# Mutating a nanobody against Osmia odorant-binding protein 5

Target sequence: MAVAINAEPDDVYLDLMKDQLIHCAKKNGLTEKTPKEIFYNELERGEEKASCLVECTMKLRSFIKDSKINLDNVQEFLKIVHADEPDLLKQKQKTAVDCFDKVKDIDGCKMAFSYVKCFMEN

Starting nanobody: QVQLQESGGGLVQAGGSLRLSCAVSGSSFYYLTMGWYRQAPGKQREFVASIKQFGTTNYRDSVKGRFTISRDNAKNTVYLQMNSLKPEDTAVYYCNALRKQRRGGTGSQNYWGQGTQVTVSS

Predicted structure:
């Protein structure tokens, strides 16, 4: 999988999830746009709208199972994305665990968005 | 690269209010952690407030409840609303942007504005 050198990690994640983002955006009534436009435009409209887009996307990627974050699948995804960046991989893997603990008592769209917010901010 | 321009400083009576603005150009605003620092004469620069890309805030204890940091992603601008100002808030206020480590790049990067003077008179 070819990923641009010097790309922002957030953009890399969105590009790798583009099929899921496009699918979930059509299900939520959004028009065709790039993955980045889909995510950030929904976020600017409000967290509630972005939350269910995020949940749908994460379910299709198997990052959510049985109403909980599937940490094992998240960690495998990070290993693939950051295979040639061991220090950044270690940092992102720690963040994924820390953020799992912060969202364990919420569910649904709110859980999905809170997890992504925690992960991307840290 | 990222360029920061502060505005909104000035002279105000104790108990008054000011709103600082920091316009950001040269790069994508969405993935920056924005912040405000201040430096009084003869003192070290100190943290005032920060806001992460999705709105998580942090404040110096002495300004909590009086200062509010916010961001407007459509305008690439971060704000510091300063209420109930005290003479000890007198300082040069600096806008700061922190860009997380990019894929394939080195370390996080900090960017600083030139500063704006805030003077609170008794």
């Amino acid at each position: 999988m070819a990923v641009a050198i010097n790309a922002e990690p957030d953009d890399v994640y969105l590009d790798l999830m583009k099929d899921q983002l496009i699918h979930c955006a059509k299900k939520n009534g959004l028009t065709e746009k790039t993955p980045k436009e889909i995510f950030y435009n929904e976020l600017e409209r409000g967290e509630e709208k972005a939350s269910c887009l995020v949940e749908c996307t994460m379910k299709l990627r198997s990052f959510i199972k049985d109403s909980k974050i599937n940490l094992d699948n998240v960690q495998e995804f990070l290993k693939i994305v950051h295979a040639d960046e061991p220090d950044l991989l270690k940092q992102k893997q720690k963040t994924a665990v820390d953020c799992f603990d912060k969202v364990k008592d919420i569910d649904g769209c709110k859980m999905a968005f809170s997890y992504v917010k925690c992960f991307m901010e840290n | 690269q990222v360029q920061l321009q502060e505005s909104g400083g000035g002279l105000v009576q104790a108990g008054g209010s000011l709103r600082l603005s920091c316009a950001v150009s040269g790069s994508s605003f969405y993935y920056l952690t924005m912040g405000w620092y201040r430096q009084a004469p003869g003192k070290q620069r100190e943290f005032v407030a920060s806001i992460k890309q999705f709105g998580t805030t942090n404040y110096r204890d002495s300004v909590k409840g009086r200062f509010t940091i916010s961001r407007d992603n459509a305008k690439n601008t971060v704000y510091l609303q300063m209420n109930s100002l005290k003479p000890e808030d007198t300082a040069v206020y600096y806008c700061n942007a922190l860009r997380k480590q990019r894929r394939g790049g080195t370390g996080s990067q900090n960017y600083w504005g030139q500063g704006t003077q805030v003077t609170v008179s008794s």

The site on odorant-binding protein 5 was rich in acidic residues. It comprised the target's N-terminal stretch (Val3 to Asp11), a helix bearing Tyr40, Leu43 and Glu44, a patch around Asp84 and Glu85, and the C-terminal end (Lys117 to Asn122).

Every structure and binding outcome described here was computed, not measured. Numbering runs sequentially along each chain, with no antibody scheme. All mutations were in the nanobody, and each mutant was compared with its parent sequence, the best design up to that point.

## 1. Ser28→Gly + Tyr31→Asn + Phe54→His

In CDR1, Ser28 grazed target Lys36 and Tyr31 lay against target Glu8. In CDR2, Phe54 nestled among target Phe39, Leu43, Lys117, Met120 and Glu121. The mutant was expected to be a much weaker binder and had no reliable pose. Polar histidine may have suited that largely greasy patch poorly, though its effect was not isolated.

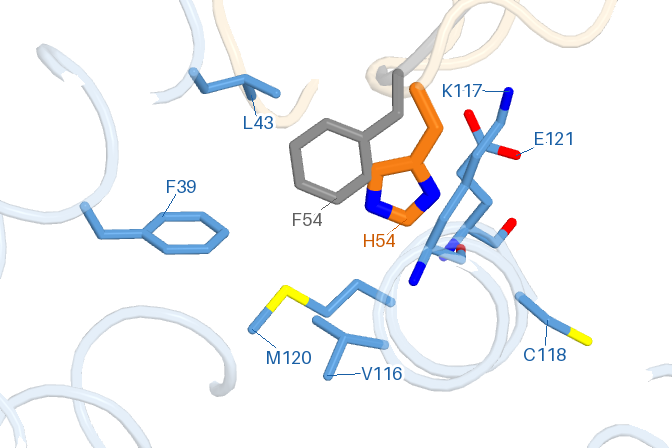
Phe54→His laid onto the parent's pose near target Phe39, Leu43 and Met120, with the old side chain gray, the new one orange and target residues blue. In every panel, a dashed line is a polar contact in that particular model; some don't hold up in repeat predictions, and the text doesn't count them.

## 2. Tyr30→Gly + Phe54→Met + Arg103→Met

Tyr30 rested on target Tyr40, Phe54 filled the greasy patch, and Arg103 in CDR3 formed salt bridges with target Asp84 and Glu85. Predicted binding was about the same, so the parent sequence stayed. Met54 additionally reached target Phe113 and Val116, Gly30's backbone hydrogen-bonded to target Tyr40, and Met103 merely leaned on target Glu85. New packing may have offset the lost salt bridges.

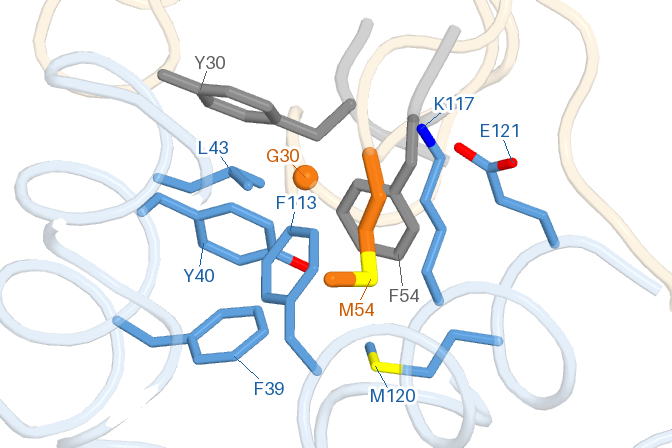
Phe54→Met and Tyr30→Gly beside target Tyr40, Phe113 and Met120.

## 3. Tyr31→Ile + Gln53→Arg + Thr56→Val + Lys100→Leu

Tyr31 touched target Glu8, while Gln53, Thr56 and Lys100 hydrogen-bonded to the target's Asp10, Glu121 and Met120 backbone, respectively. A much weaker binder was expected, and no dependable pose emerged. Replacing three hydrogen-bonding side chains at once was a plausible cause.

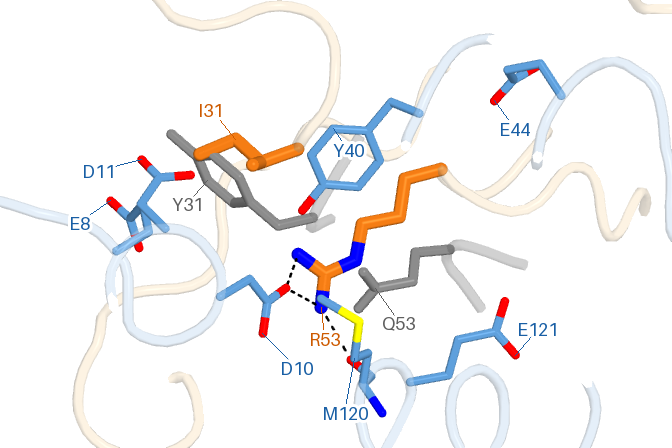
Gln53→Arg and Tyr31→Ile with target Glu8, Asp10 and Met120.

## 4. Tyr30→Gln + Thr56→Tyr

Tyr30 sat against target Tyr40, and Thr56 hydrogen-bonded to target Glu121. This pair was expected to give a far weaker binder, whose placement was uncertain. A bulky tyrosine perhaps could not reproduce threonine's short-range hydrogen bond.

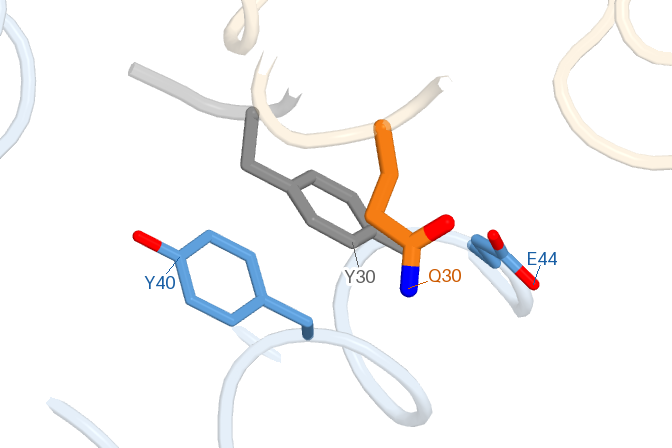
Tyr30→Gln near target Tyr40 and Glu44.

## 5. Gln101→Arg + Arg103→Lys

Gln101 in CDR3 brushed target Pro9, and Arg103 paired with target Asp84 and Glu85. The mutant was expected to be a stronger binder and became the parent sequence. Arg101 lay against target Leu88. Lys103 kept both salt bridges but lost a hydrogen bond to the backbone of target Val81. The gain may have come from Arg101's packing and its extra positive charge near an acidic surface.

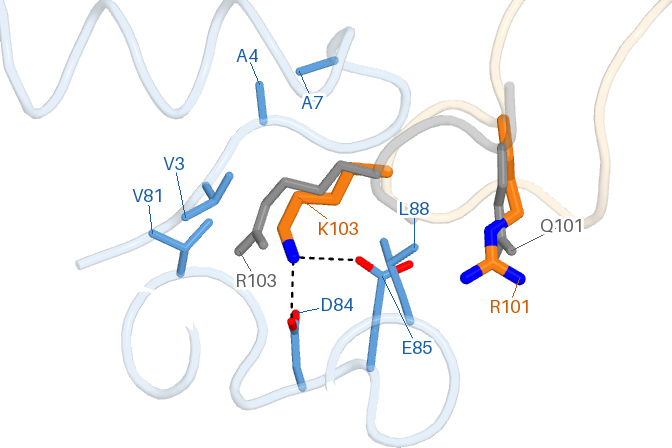
Arg103→Lys and Gln101→Arg by target Asp84, Glu85 and Leu88.

## 6. Tyr30→Asp + Gly104→Ala

Tyr30 contacted target Tyr40, and Gly104's backbone hydrogen-bonded to target Glu85. The prediction was for a weaker binder. Both new residues touched the same partners, but that hydrogen bond disappeared, as did Lys103's salt bridge with target Asp84. The added methyl may have nudged CDR3, or Asp30 may have been repelled by the acidic site.

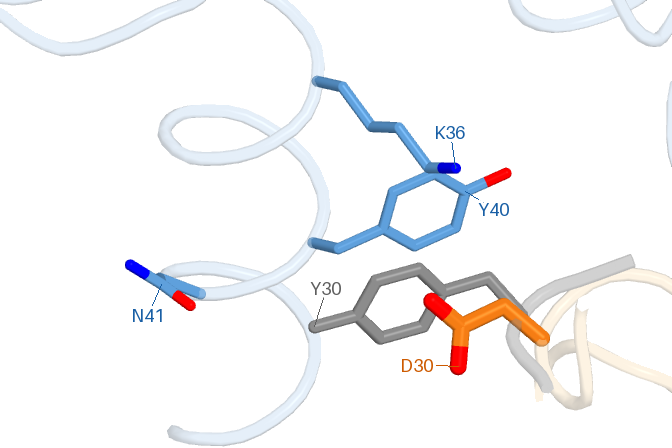
Tyr30→Asp next to target Lys36, Tyr40 and Asn41.

## 7. Phe29→Leu + Lys103→Arg + Thr106→Pro + Gln109→Glu

Of these four, only Lys103 made steady contacts, including salt bridges with target Asp84 and Glu85. A stronger binder was expected, and all four mutations were carried forward. Arg103 kept the bridges and regained the hydrogen bond to target Val81, while the other three stayed off the interface. Arginine offers more hydrogen-bond donors and proline could have stiffened CDR3, but neither was tested alone.

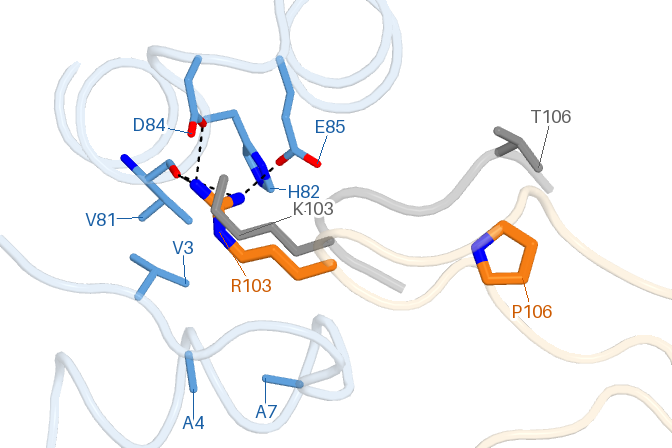
Lys103→Arg and Thr106→Pro with target Val81, Asp84 and Glu85.

## 8. Arg101→Glu + Arg102→Pro

In this parent, Arg101 only skimmed target Pro9, Glu85 and Leu88, and Arg102 lay along target Asn6 and Glu8. The result was expected to be a much weaker binder. The nanobody shifted, leaving Glu101 without a steady partner and Pro102 on target Pro9. Arg103 lost its backbone hydrogen bond with target Asn6. Lost positive charge and a constrained backbone could both have contributed.

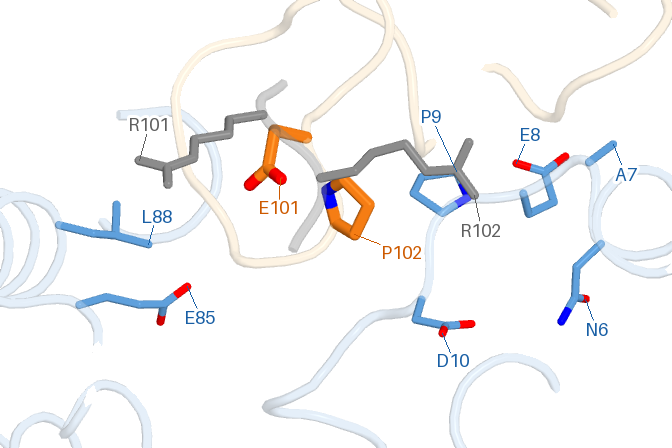
Arg102→Pro and Arg101→Glu near target Asn6, Glu8 and Pro9.

## 9. Phe54→Leu + Leu98→Glu + Gly105→Ala

Phe54 spanned the target's Leu43 helix and C-terminal end, Leu98 had no steady contact, and Gly105 grazed target Asn6. Expected to be a stronger binder, this mutant became the parent sequence. Leu54 kept only target Lys117, Met120 and Glu121, and Glu98 and Ala105 added no contacts. Nanobody Tyr31 gained packing against target Tyr40, but the contacts did not clearly explain the improvement.

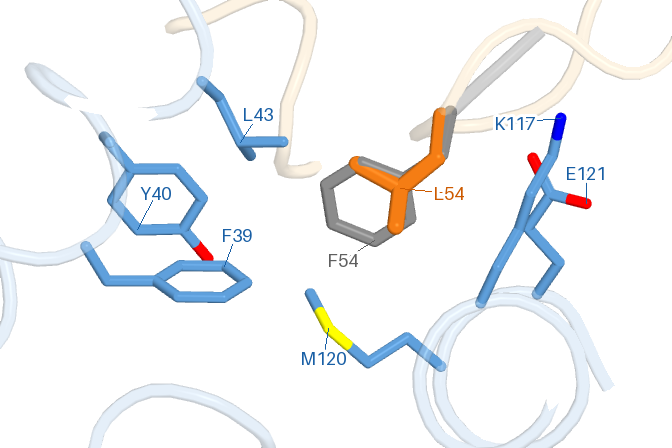
Phe54→Leu among target Leu43, Lys117, Met120 and Glu121.

## 10. Tyr31→Asp + Leu54→Arg + Thr56→Asp + Gly104→Asn

Tyr31 and Thr56 hydrogen-bonded to target Asp11 and Glu121, respectively. Leu54 rested on target Met120, and Gly104 brushed target Ile5 and Asn6. A far weaker binder was predicted, with no trustworthy pose. Both new aspartates would have faced acidic residues, making repulsion a likely factor.

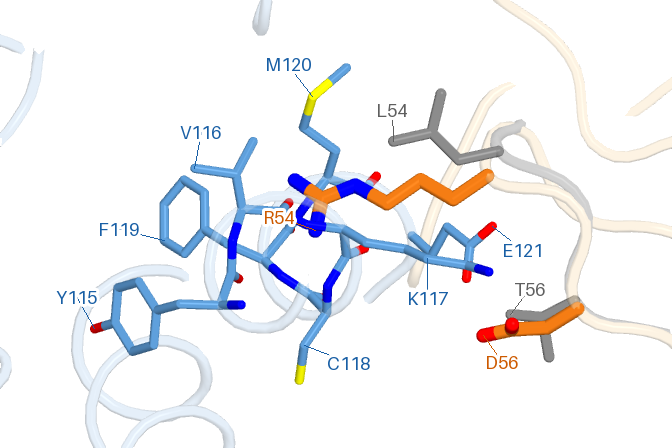
Leu54→Arg and Thr56→Asp laid onto the parent's pose by target Lys117, Met120 and Glu121.

## 11. Leu54→Phe + Thr56→Ser + Arg102→Tyr + Ala105→Ser

Leu54 and Thr56 held target Glu121, Arg102 ran along target Asn6 to Glu8, and Ala105 lightly touched target Asn6. This combination was expected to be a much weaker binder. Phe54 and Ser56 preserved the hydrogen bonds, but the pose changed, Tyr102 moved to target Tyr13 and Met120, and Ser105 had no steady contact. Since earlier parents carried Phe54, losing Arg102 seemed the likelier cause.

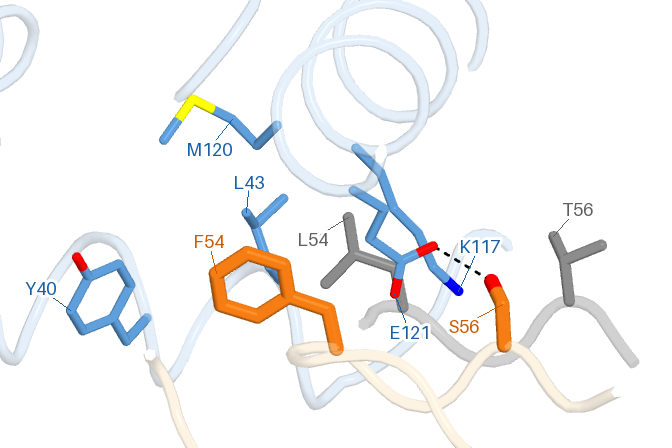
Leu54→Phe and Thr56→Ser with target Leu43, Met120 and Glu121.

## 12. Gly55→His + Lys100→Ile

Gly55's backbone hydrogen-bonded to target Glu121. Lys100 formed a salt bridge with target Asp10 and a hydrogen bond to the backbone of target Met120. The expectation was a much weaker binder. His55 kept its backbone bond, whereas Ile100 scarcely reached target Lys92 and Met120. Losing lysine's polar links probably outweighed any relief from repulsion by target Lys92.

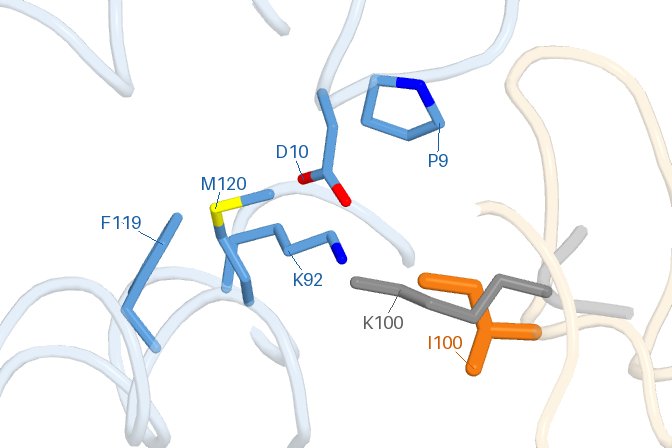
Lys100→Ile near target Asp10, Lys92 and Met120.

## 13. Tyr31→Arg + Leu54→Tyr + Lys100→Val + Gly104→Asp

Tyr31 hydrogen-bonded to target Asp11, Leu54 lay on target Met120, Lys100 paired with target Asp10, and Gly104 skimmed target Asn6. The mutant was expected to be a far weaker binder. Arg31 formed salt bridges with target Glu8 and Asp11, though close to target Lys36, and Tyr54 packed more widely. The damage may have been in CDR3, where Val100 lost contact, Asp104 only grazed target Val3, and Arg103 lost its bridge to target Asp84.

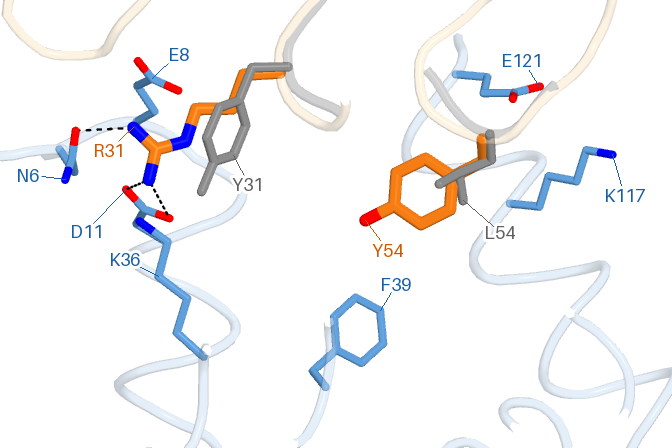
Leu54→Tyr and Tyr31→Arg with target Glu8, Asp11, Lys36 and Phe39.

## 14. Tyr30→Phe + Tyr31→Ile + Thr56→Val

The three old side chains hydrogen-bonded to target Glu44, Asp11 and Glu121, respectively. A much weaker binder was expected, and it could not be placed reliably. Each mutation removed a hydroxyl, suggesting that these bonds to carboxylates mattered collectively.

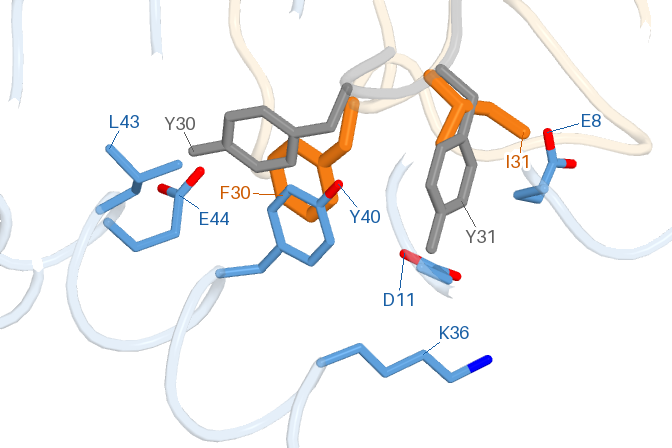
Tyr30→Phe and Tyr31→Ile laid onto the parent's pose near target Asp11, Tyr40 and Glu44.

## 15. Tyr30→Ala + Leu54→Tyr + Gly55→Arg + Arg103→His

Tyr30 covered target Tyr40, Leu43 and Glu44, the Leu54 and Gly55 backbones held target Glu121, and Arg103 bridged target Asp84 and Glu85. Together the mutations were predicted to yield a much weaker binder. Tyr54 and Arg55 both reached target Glu44, the latter through a salt bridge, but Ala30 and His103 made only glancing contact. The gains apparently could not replace two lost footholds.

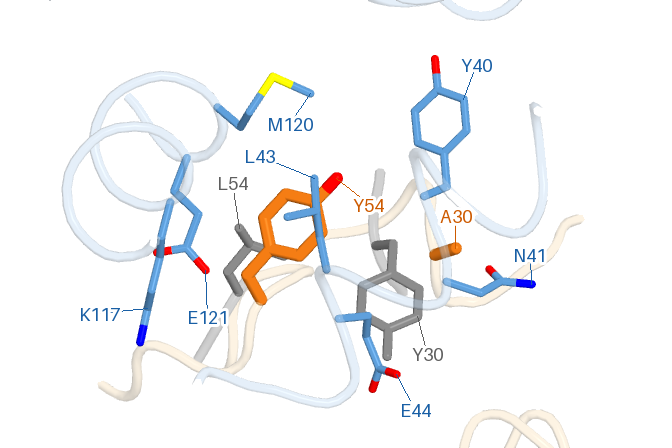
Leu54→Tyr and Tyr30→Ala beside target Tyr40, Leu43 and Glu44.

## 16. Lys52→Asn + Gln53→Pro + Leu54→Val

All three old residues pressed against target Glu121, and Lys52 also hydrogen-bonded to target Asn122. This mutant was expected to be a far weaker binder and lacked a convincing pose. Proline and β-branched valine may have distorted the CDR2 turn.

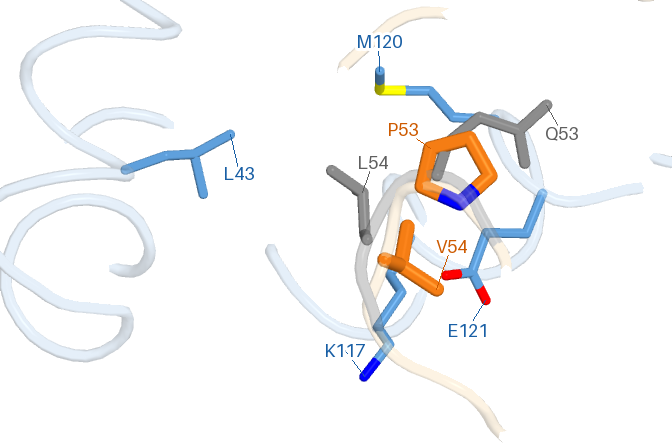
Leu54→Val and Gln53→Pro laid onto the parent's pose by target Met120 and Glu121.

## 17. Tyr31→Phe + Arg102→Leu

Tyr31 hydrogen-bonded to target Asp11, and Arg102 lined target Asn6 to Glu8. A weaker binder was expected. In a shifted pose, Phe31 touched target Asp11 without the hydrogen bond, and Leu102 made only faint contacts. As in mutants 8 and 11, replacing Arg102 accompanied a shift, suggesting that it helped position CDR3.

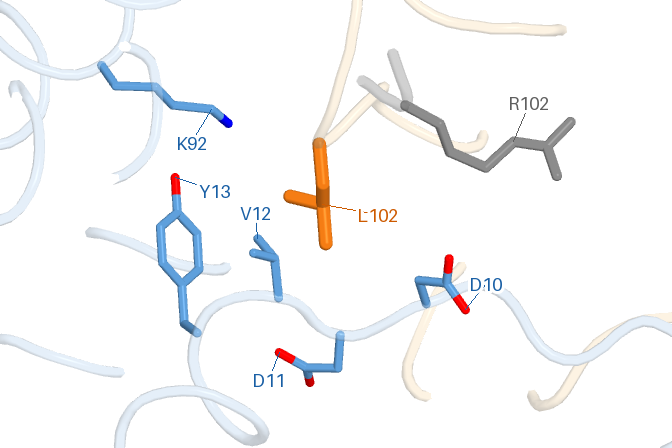
Arg102→Leu near target Asp10, Val12 and Tyr13, with the parent laid onto the new pose.

## 18. Tyr31→Arg + Leu54→Ile

Tyr31 contacted target Glu8, Asp11 and Tyr40, and Leu54 sat on target Lys117, Met120 and Glu121. The pair was expected to make a much weaker binder. Arg31 formed a salt bridge with target Asp10 and Ile54 reached target Phe113, but the nanobody moved, breaking the links from Lys52 to target Asn122 and from Arg99 to target Glu8. The new contacts probably came at the expense of the overall fit.

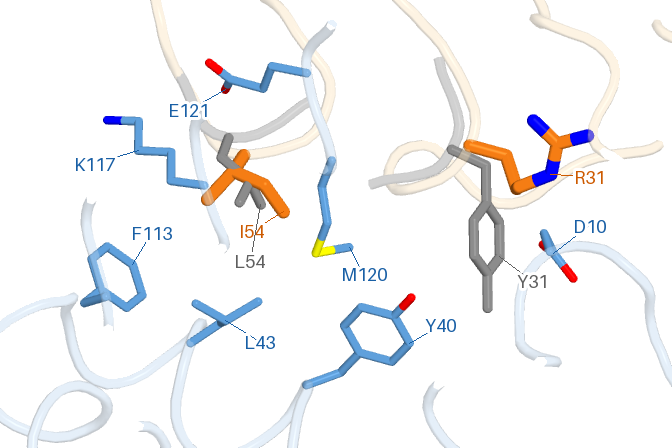
Leu54→Ile and Tyr31→Arg with target Asp10, Phe113 and Met120.

## The final design

Mutant 9 was the best overall. It had a confidently predicted interface and was expected to be a much stronger binder than the starting nanobody. It carried Phe29→Leu + Phe54→Leu + Leu98→Glu + Gln101→Arg + Gly105→Ala + Thr106→Pro + Gln109→Glu.

Final sequence: QVQLQESGGGLVQAGGSLRLSCAVSGSSLYYLTMGWYRQAPGKQREFVASIKQLGTTNYRDSVKGRFTISRDNAKNTVYLQMNSLKPEDTAVYYCNAERKRRRGAPGSENYWGQGTQVTVSS

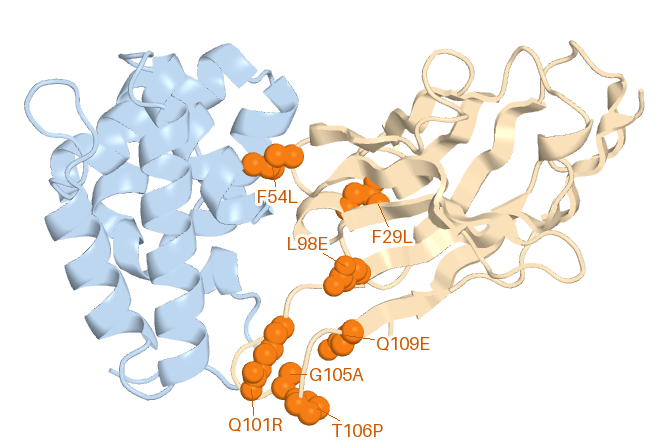
The final complex, with the target pale blue, the nanobody pale orange and side chains that differ from the start as orange spheres.

## What this target wants from a binder

The predictions favored a basic CDR3 facing the target's acids, with Arg99 at target Glu8, Lys100 at target Asp10, Arg102 along the target's N-terminal stretch, and arginine or lysine at 103 for target Asp84 and Glu85. In CDR1 they favored tyrosines at 30 and 31, whose rings met target Tyr40 and whose hydroxyls suited target Glu44 and Asp11. In CDR2 they favored Lys52 at target Asn122, a hydrophobic residue such as leucine at 54, and a turn gripping target Glu121 through its backbone and the Thr56 hydroxyl.

Mutations always came in groups, so these preferences are inferences. The predictions argued against replacing Tyr31, Lys100 or Arg102, putting acids at 30, 56, 101 or 104, and trading established contacts for a new salt bridge.